# Designing a minibinder against a HEAT repeat protein

The target is a HEAT repeat domain-containing protein from Eubacteriales, possibly just one domain of it.

Target sequence: MLFSKKTPEEKMEKLVHRKAWGELSEYMFKDKEHKIALAQALGTSETEEAIDLLMELVESKDQDILEAACESLKKVGDDHNTTELLRILQTIPEENEPLRKKISETIQVLHKRG

Starting minibinder, 91 residues: VRREEIIEILEIILEHVRKLVQRIRELRRRRRRGRESRRGRRRERRLIRELLELLLILRRIRRKSLRDNDEEIEKIFRRNRSVFAFLEKLA

Predicted complex (target, then binder):
Amino acid sequence: MLFSKKTPEEKMEKLVHRKAWGELSEYMFKDKEHKIALAQALGTSETEEAIDLLMELVESKDQDILEAACESLKKVGDDHNTTELLRILQTIPEENEPLRKKISETIQVLHKRG
Amino acid sequence: VRREEIIEILEIILEHVRKLVQRIRELRRRRRRGRESRRGRRRERRLIRELLELLLILRRIRRKSLRDNDEEIEKIFRRNRSVFAFLEKLA
């Protein structure tokens, strides 16, 4: 046993620190655990590339992935991100109250930062 | 979807539109005073695109309100008709 494997969290944090955006975007096709770890790690970067990936993760419409991405957007986003979140909100079924609530809360936080 | 949620979202959209319009007016005032720049023009174009996206959302909300005969929501559009008229000129 020469090496232990890195956790998804450790791997994502390393890639975000190195700004490996191409490699990071490939994790959009990975399992839910990696997408949650990606969403969390992107919250340490105030770059356009990180915010673009966070918006893609919000569009996954999975409650756990969306929740992690929204928490990261609250850390690194601002008022300029309000329009994209409003657009995404329009794509969520009206009956899916948990998803709509999380995005609406995020919009309220970011809108007030401007 | 609850009526109160729609109203809350509509008010956020209208507040955001007012902020973006104010930023555009500031950029245009700088241009009239001779302070035109490539960054200023790029920023204005970005703001206009953003306003047009918000207009599409507002139009969707209004169409639903008209289908549902929701007078409370229509009252909000009437109170803000000058903002909506500005957005329609951009389109």

The site is mostly helical. The target's Leu86, Leu89 and Ile107 offer a hydrophobic surface, bordered by polar residues including Asp79, Thr83, Gln90, Arg100 and His111. The binder meets it mainly with its first two helices.

All structures here are model-generated, and every effect on binding is predicted from them rather than measured. Each variant is made from, and compared with, the reference: the best design so far.

## Around the target's leucines and Arg100

Histidine in place of Ile57, on the binder's second helix, makes binding far less likely, by the model. Isoleucine rests against the target's Leu86 and Gln90, whereas the variant cannot be placed on the target with confidence. A flat, polar ring is probably a poor substitute for a branched hydrocarbon beside that leucine.

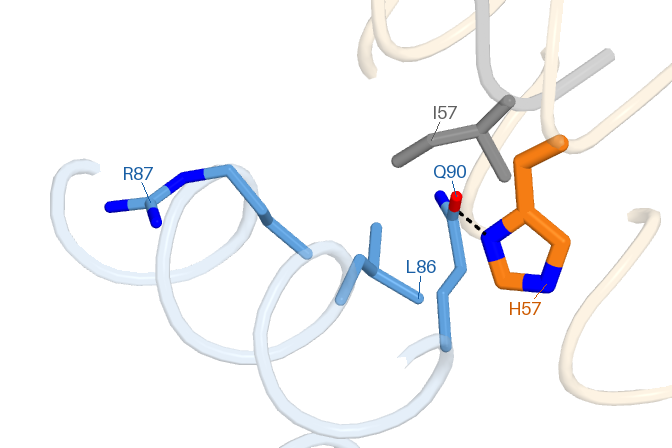
Histidine (orange) in place of Ile57 (gray), with the target's Leu86, Arg87 and Gln90 in blue. Throughout, dashed lines are the polar contacts of just the one model drawn; the text counts only contacts that most of the models share.

With glutamine in place of Glu5, on the first helix, the model finds the design less likely to bind. Glutamate forms a salt bridge with the target's Arg100, while glutamine only grazes the target's Glu97. The side chains are similar in size, which points to the lost charge as the cause.

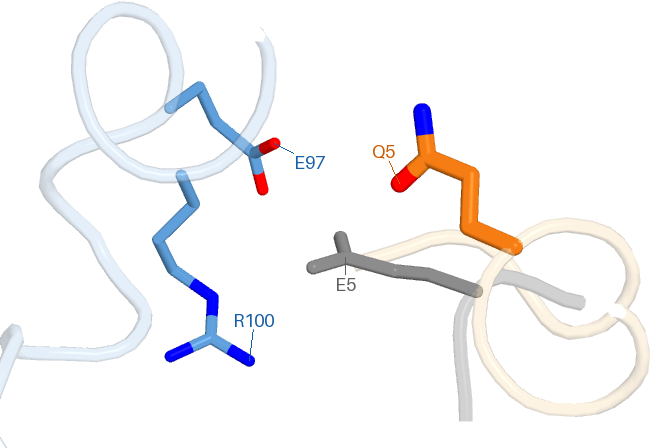
Glutamine in place of Glu5, with the target's Glu97 and Arg100.

Threonine in place of Ile13, further along that helix, is more likely to bind, by the model, and becomes the reference. Both side chains lie against the target's Leu86, and the binder's His16 gains a contact with the target's His111. The smaller residue may let the helix settle differently, though its own contact does not explain the gain.

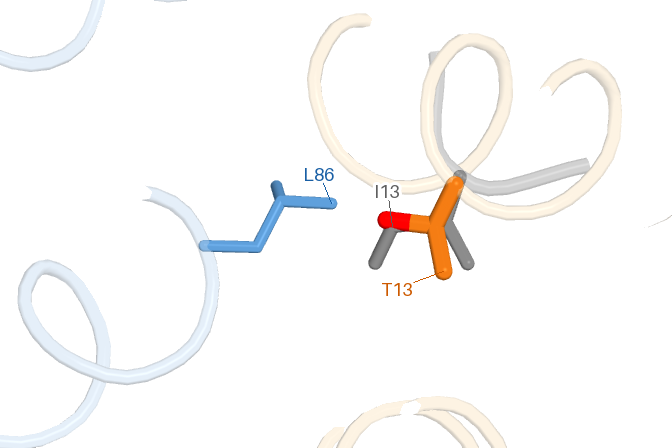
Threonine in place of Ile13, with the target's Leu86.

## Around the target's Asp79 and Thr83

Arginine in place of Lys19, on the first helix, raises the modelled likelihood of binding and is carried forward. Lysine already makes a salt bridge with the target's Asp79, touches its His111 and hydrogen bonds to that histidine's backbone. Arginine keeps all this, extends the hydrogen bonding to His111 and packs against the target's Asp79 and Gly114. Its broad guanidinium group seems better suited to spanning these partners.

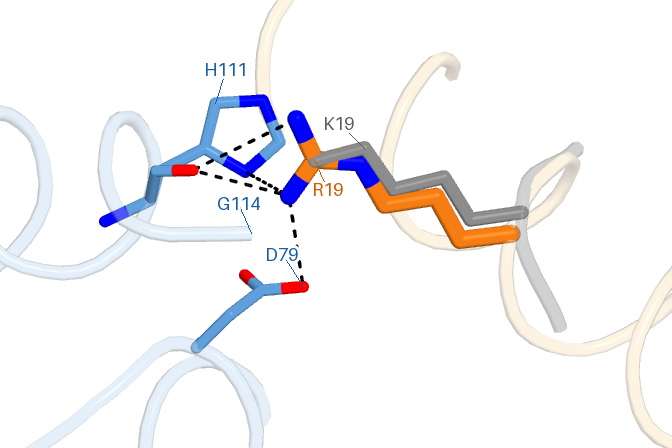
Arginine in place of Lys19, with the target's Asp79, His111 and Gly114.

Glutamine in place of Glu50, on the second helix, leaves binding about as likely, by the model, so the reference stands. Either residue touches and hydrogen bonds to the target's Thr83, whose hydroxyl needs no charged partner. The binder's Glu53 loses its salt bridge with the target's Arg87, at no evident cost.

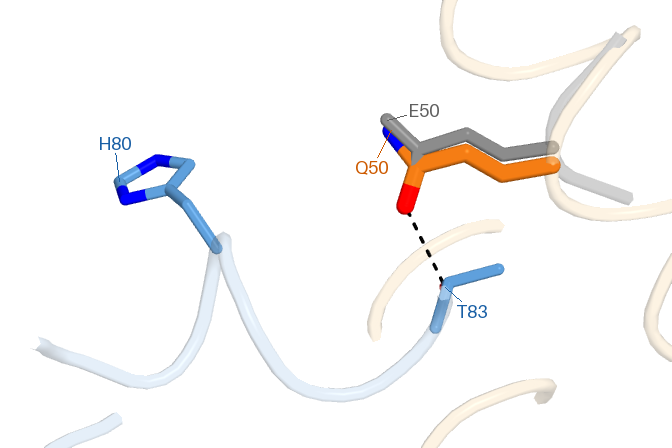
Glutamine in place of Glu50, with the target's His80 and Thr83.

A variant with serine in place of Leu20, on the first helix, is predicted to be far less likely to bind. Leucine only brushes the target's Thr83, and serine has no lasting contact. Neighbours suffer too: the binder's His16 leaves the target's Thr82, and its Arg19 loses the target's Gly114 and the bond to the His111 backbone. Leucine may hold this region in shape, a job for which small, polar serine is ill suited.

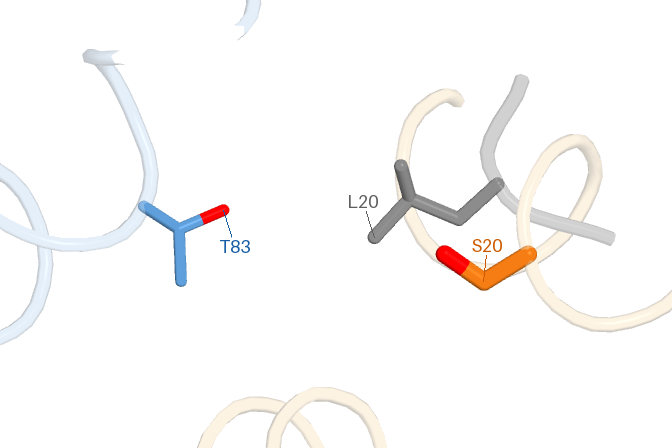
Serine in place of Leu20, with the target's Thr83.

## Along the edges of the site

Lysine in place of Leu56, on the second helix, makes no clear difference to the predicted chance of binding and is not kept. Neither residue steadily touches the target, which probably explains the tolerance. The salt bridge from the binder's Glu53 to the target's Arg87 again disappears.

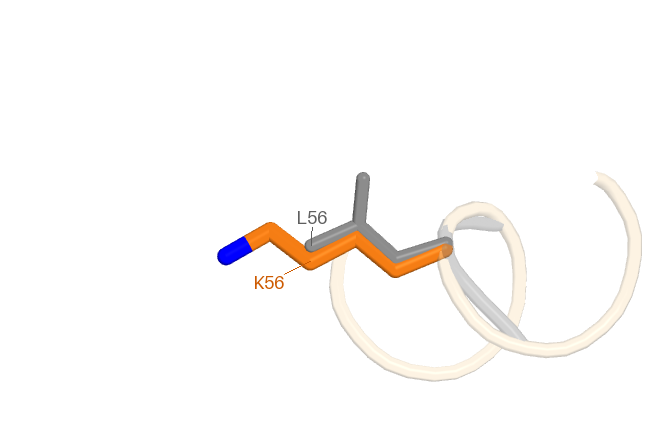
Lysine in place of Leu56, with no target residue near enough to draw.

With isoleucine in place of Glu8, on the first helix, binding is about as likely, by the model, and glutamate stays. A hydrogen bond to the target's Gln108 gives way to packing against the same residue, apparently an even trade.

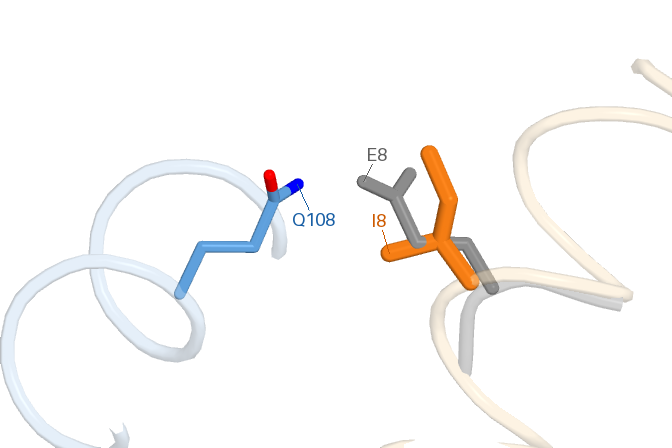
Isoleucine in place of Glu8, with the target's Gln108.

Aspartate in place of Glu53, on the second helix, leaves the modelled likelihood of binding much the same and is set aside. Glutamate lies against the target's Thr83 and Arg87 and pairs with the arginine's charge. The shorter aspartate scarcely reaches Thr83 and loses Arg87, again suggesting that this salt bridge brings little net benefit.

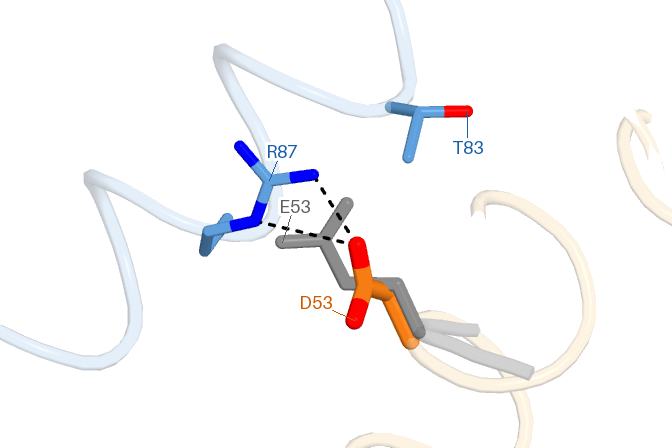
Aspartate in place of Glu53, with the target's Thr83 and Arg87.

## The face of the binder's first helix

Arginine in place of Ile9 gives a design far less likely to bind, by the model. Isoleucine sits against the target's Leu86 and Leu89. Arginine retains Leu89 but loses Leu86 and brings a positive charge near the target's Arg100, while the binder's His16 stops packing against the target's Asp79. Poorer hydrophobic fit and repulsion probably both contribute.

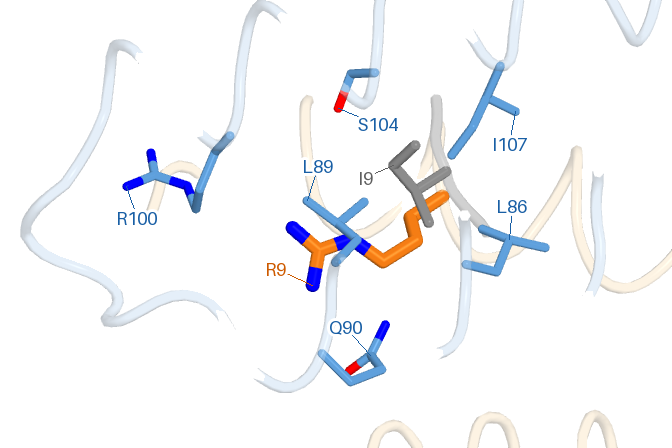
Arginine in place of Ile9, with target residues including Leu86, Leu89 and Arg100.

With glutamate in place of Arg19, the predicted chance of binding falls sharply. Arginine's network with the target's Asp79, His111 and Gly114 vanishes, and a negative charge now faces the aspartate, presumably repelling it. The binder's His16 also loses its packing against the target's Asp79 and Thr82. A new hydrogen bond from the binder's Glu5 to the target's Ser104 does not make up for this.

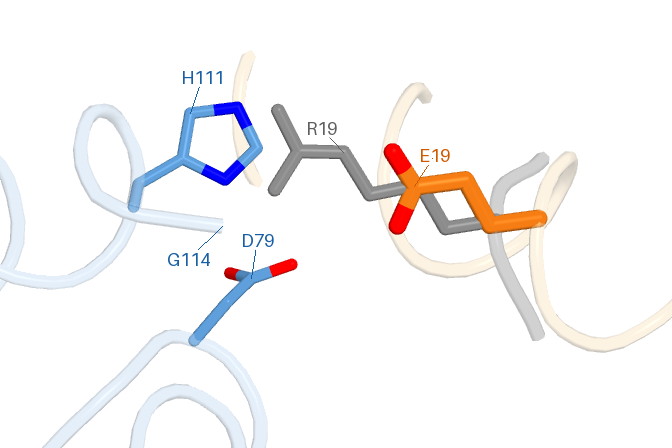
Glutamate in place of Arg19, with the target's Asp79, His111 and Gly114.

## The side chains surrounding the target's Thr83

Isoleucine in place of Glu53 makes the design more likely to bind, by the model, and this variant is the new reference. Packing against the target's Thr83 and Arg87 survives without the salt bridge, and the binder's Val1 gains a backbone hydrogen bond with the target's Glu94. An uncharged side chain may be easier to bury here, particularly as the starting design has this glutamate near the target's like-charged Glu84.

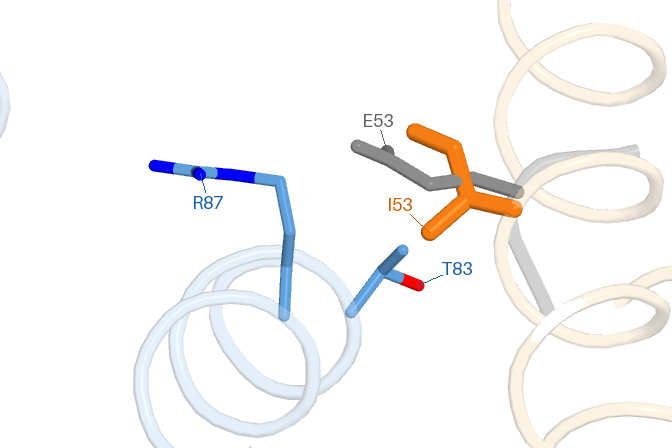
Isoleucine in place of Glu53, with the target's Thr83 and Arg87.

Arginine in place of His16, on the first helix, lowers the modelled likelihood of binding. Histidine nestles against the target's Asp79, Thr82 and Thr83, hydrogen bonding to the last. Arginine keeps that bond and adds a salt bridge and a backbone hydrogen bond with Asp79, but its packing shifts to the target's His80. The binder's Arg19 loses some of its hold on Asp79 and His111, and its Val1 loses the backbone bond. The arginines may be competing for the same aspartate.

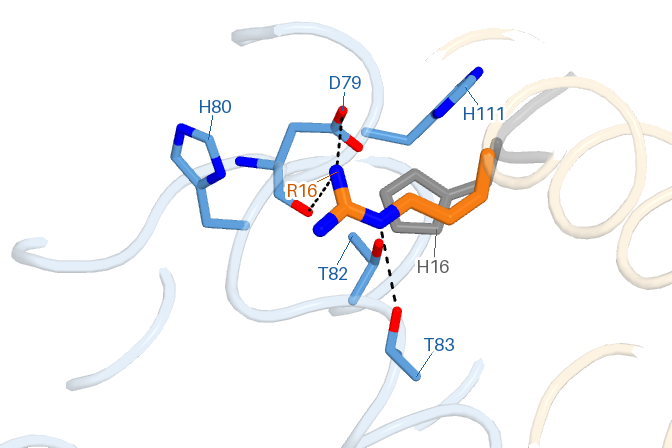
Arginine in place of His16, with the target's Asp79, His80, Thr82, Thr83 and His111.

Glutamine in place of Leu54, on the second helix, leaves binding far less likely in the model. Leucine presses against the target's Thr83, but no reliable arrangement emerges for the variant, so its contacts are unknown. A polar amide plausibly disrupts packing at the interface or within the binder.

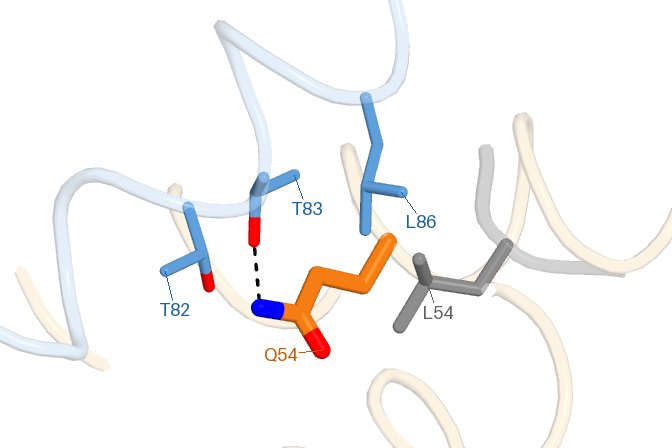
Glutamine in place of Leu54, with the target's Thr82, Thr83 and Leu86.

Threonine in place of Ile53 is about as likely to bind, by the model, so isoleucine remains. Both contact the target's Thr83 and Arg87. Unlike glutamate and aspartate, both are uncharged and branch close to the backbone, features that may matter more here than hydrophobicity alone.

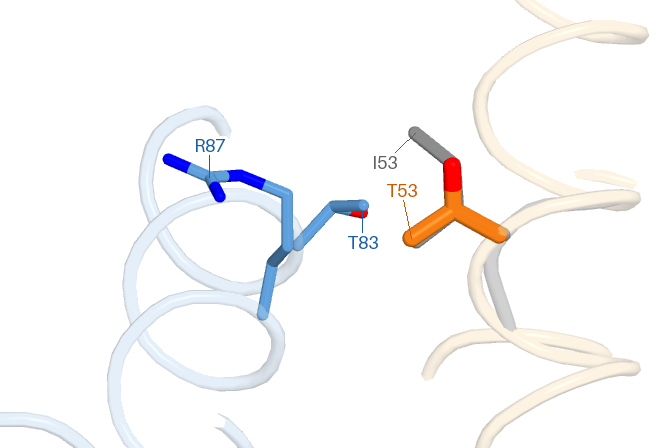
Threonine in place of Ile53, with the target's Thr83 and Arg87.

## Near the target's Arg100 and Gln90

With tyrosine in place of Glu5, the model rates binding as less likely. Glutamate's packing and salt bridge with the target's Arg100 are replaced by contact with its Lys101. The binder's Ile9 and Thr13 pick up contacts with the target's Ser104 and Leu86 respectively, while its Val1 and His16 lose some of theirs. As with glutamine, the missing negative charge is a likely cause.

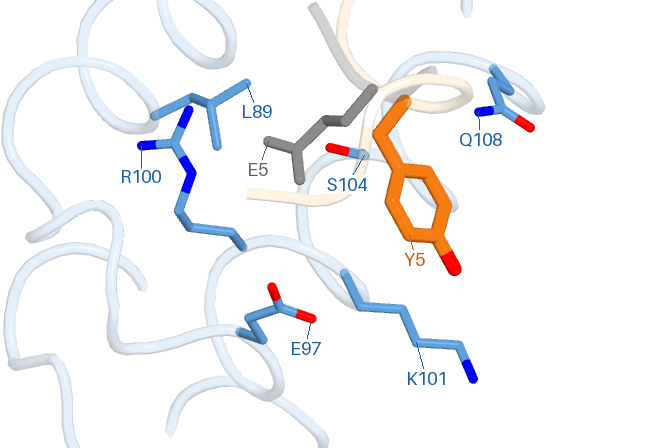
Tyrosine in place of Glu5, with target residues including Glu97, Arg100 and Lys101.

Lysine in place of Arg60, on the second helix, leaves the predicted likelihood of binding essentially unchanged and is not adopted. Arginine hydrogen bonds to the target's Gln90, and lysine bonds to that residue's backbone, so either donor seems to serve. The backbone bond from the binder's Val1 to the target's Glu94 is lost without apparent penalty.

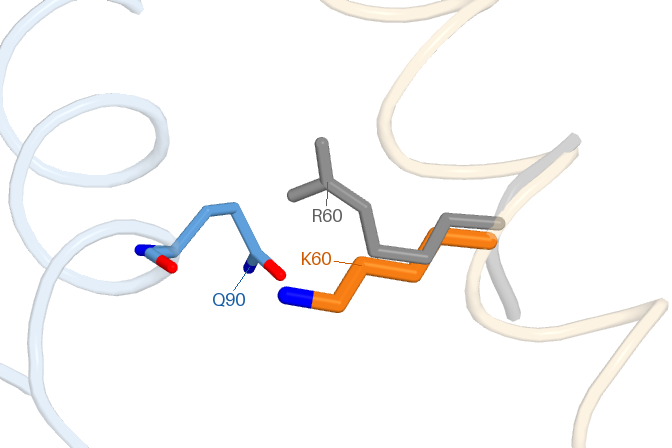
Lysine in place of Arg60, with the target's Gln90.

## The whole interface

The best design overall has threonine in place of Ile13, arginine in place of Lys19 and isoleucine in place of Glu53. By the model, it is far more likely to bind than the starting design.

Final sequence: VRREEIIEILEITLEHVRRLVQRIRELRRRRRRGRESRRGRRRERRLIRELLILLLILRRIRRKSLRDNDEEIEKIFRRNRSVFAFLEKLA

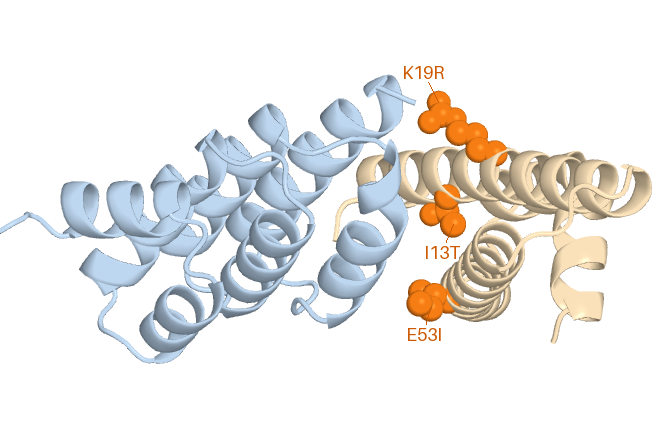
The final complex, with the target in pale blue, the binder in pale orange and the side chains that differ from the start as orange spheres.

The predictions favor hydrophobic side chains at binder positions 9, 54 and 57, covering the target's Thr83, Leu86 and Leu89, with leucine at 20 apparently in support. Around them, they favor matched charges: glutamate at 5 for the target's Arg100 and arginine at 19 for its Asp79. Histidine is preferred to arginine at binder position 16, threonine to isoleucine at 13, and an uncharged, branched residue to an acid at 53. Binder positions 8, 50, 56 and 60 tolerate the alternatives tried.

The predictions argue against polar or charged replacements at binder positions 9, 20, 54 and 57, against removing the charge at 5, and against an acid at 19 facing the target's Asp79.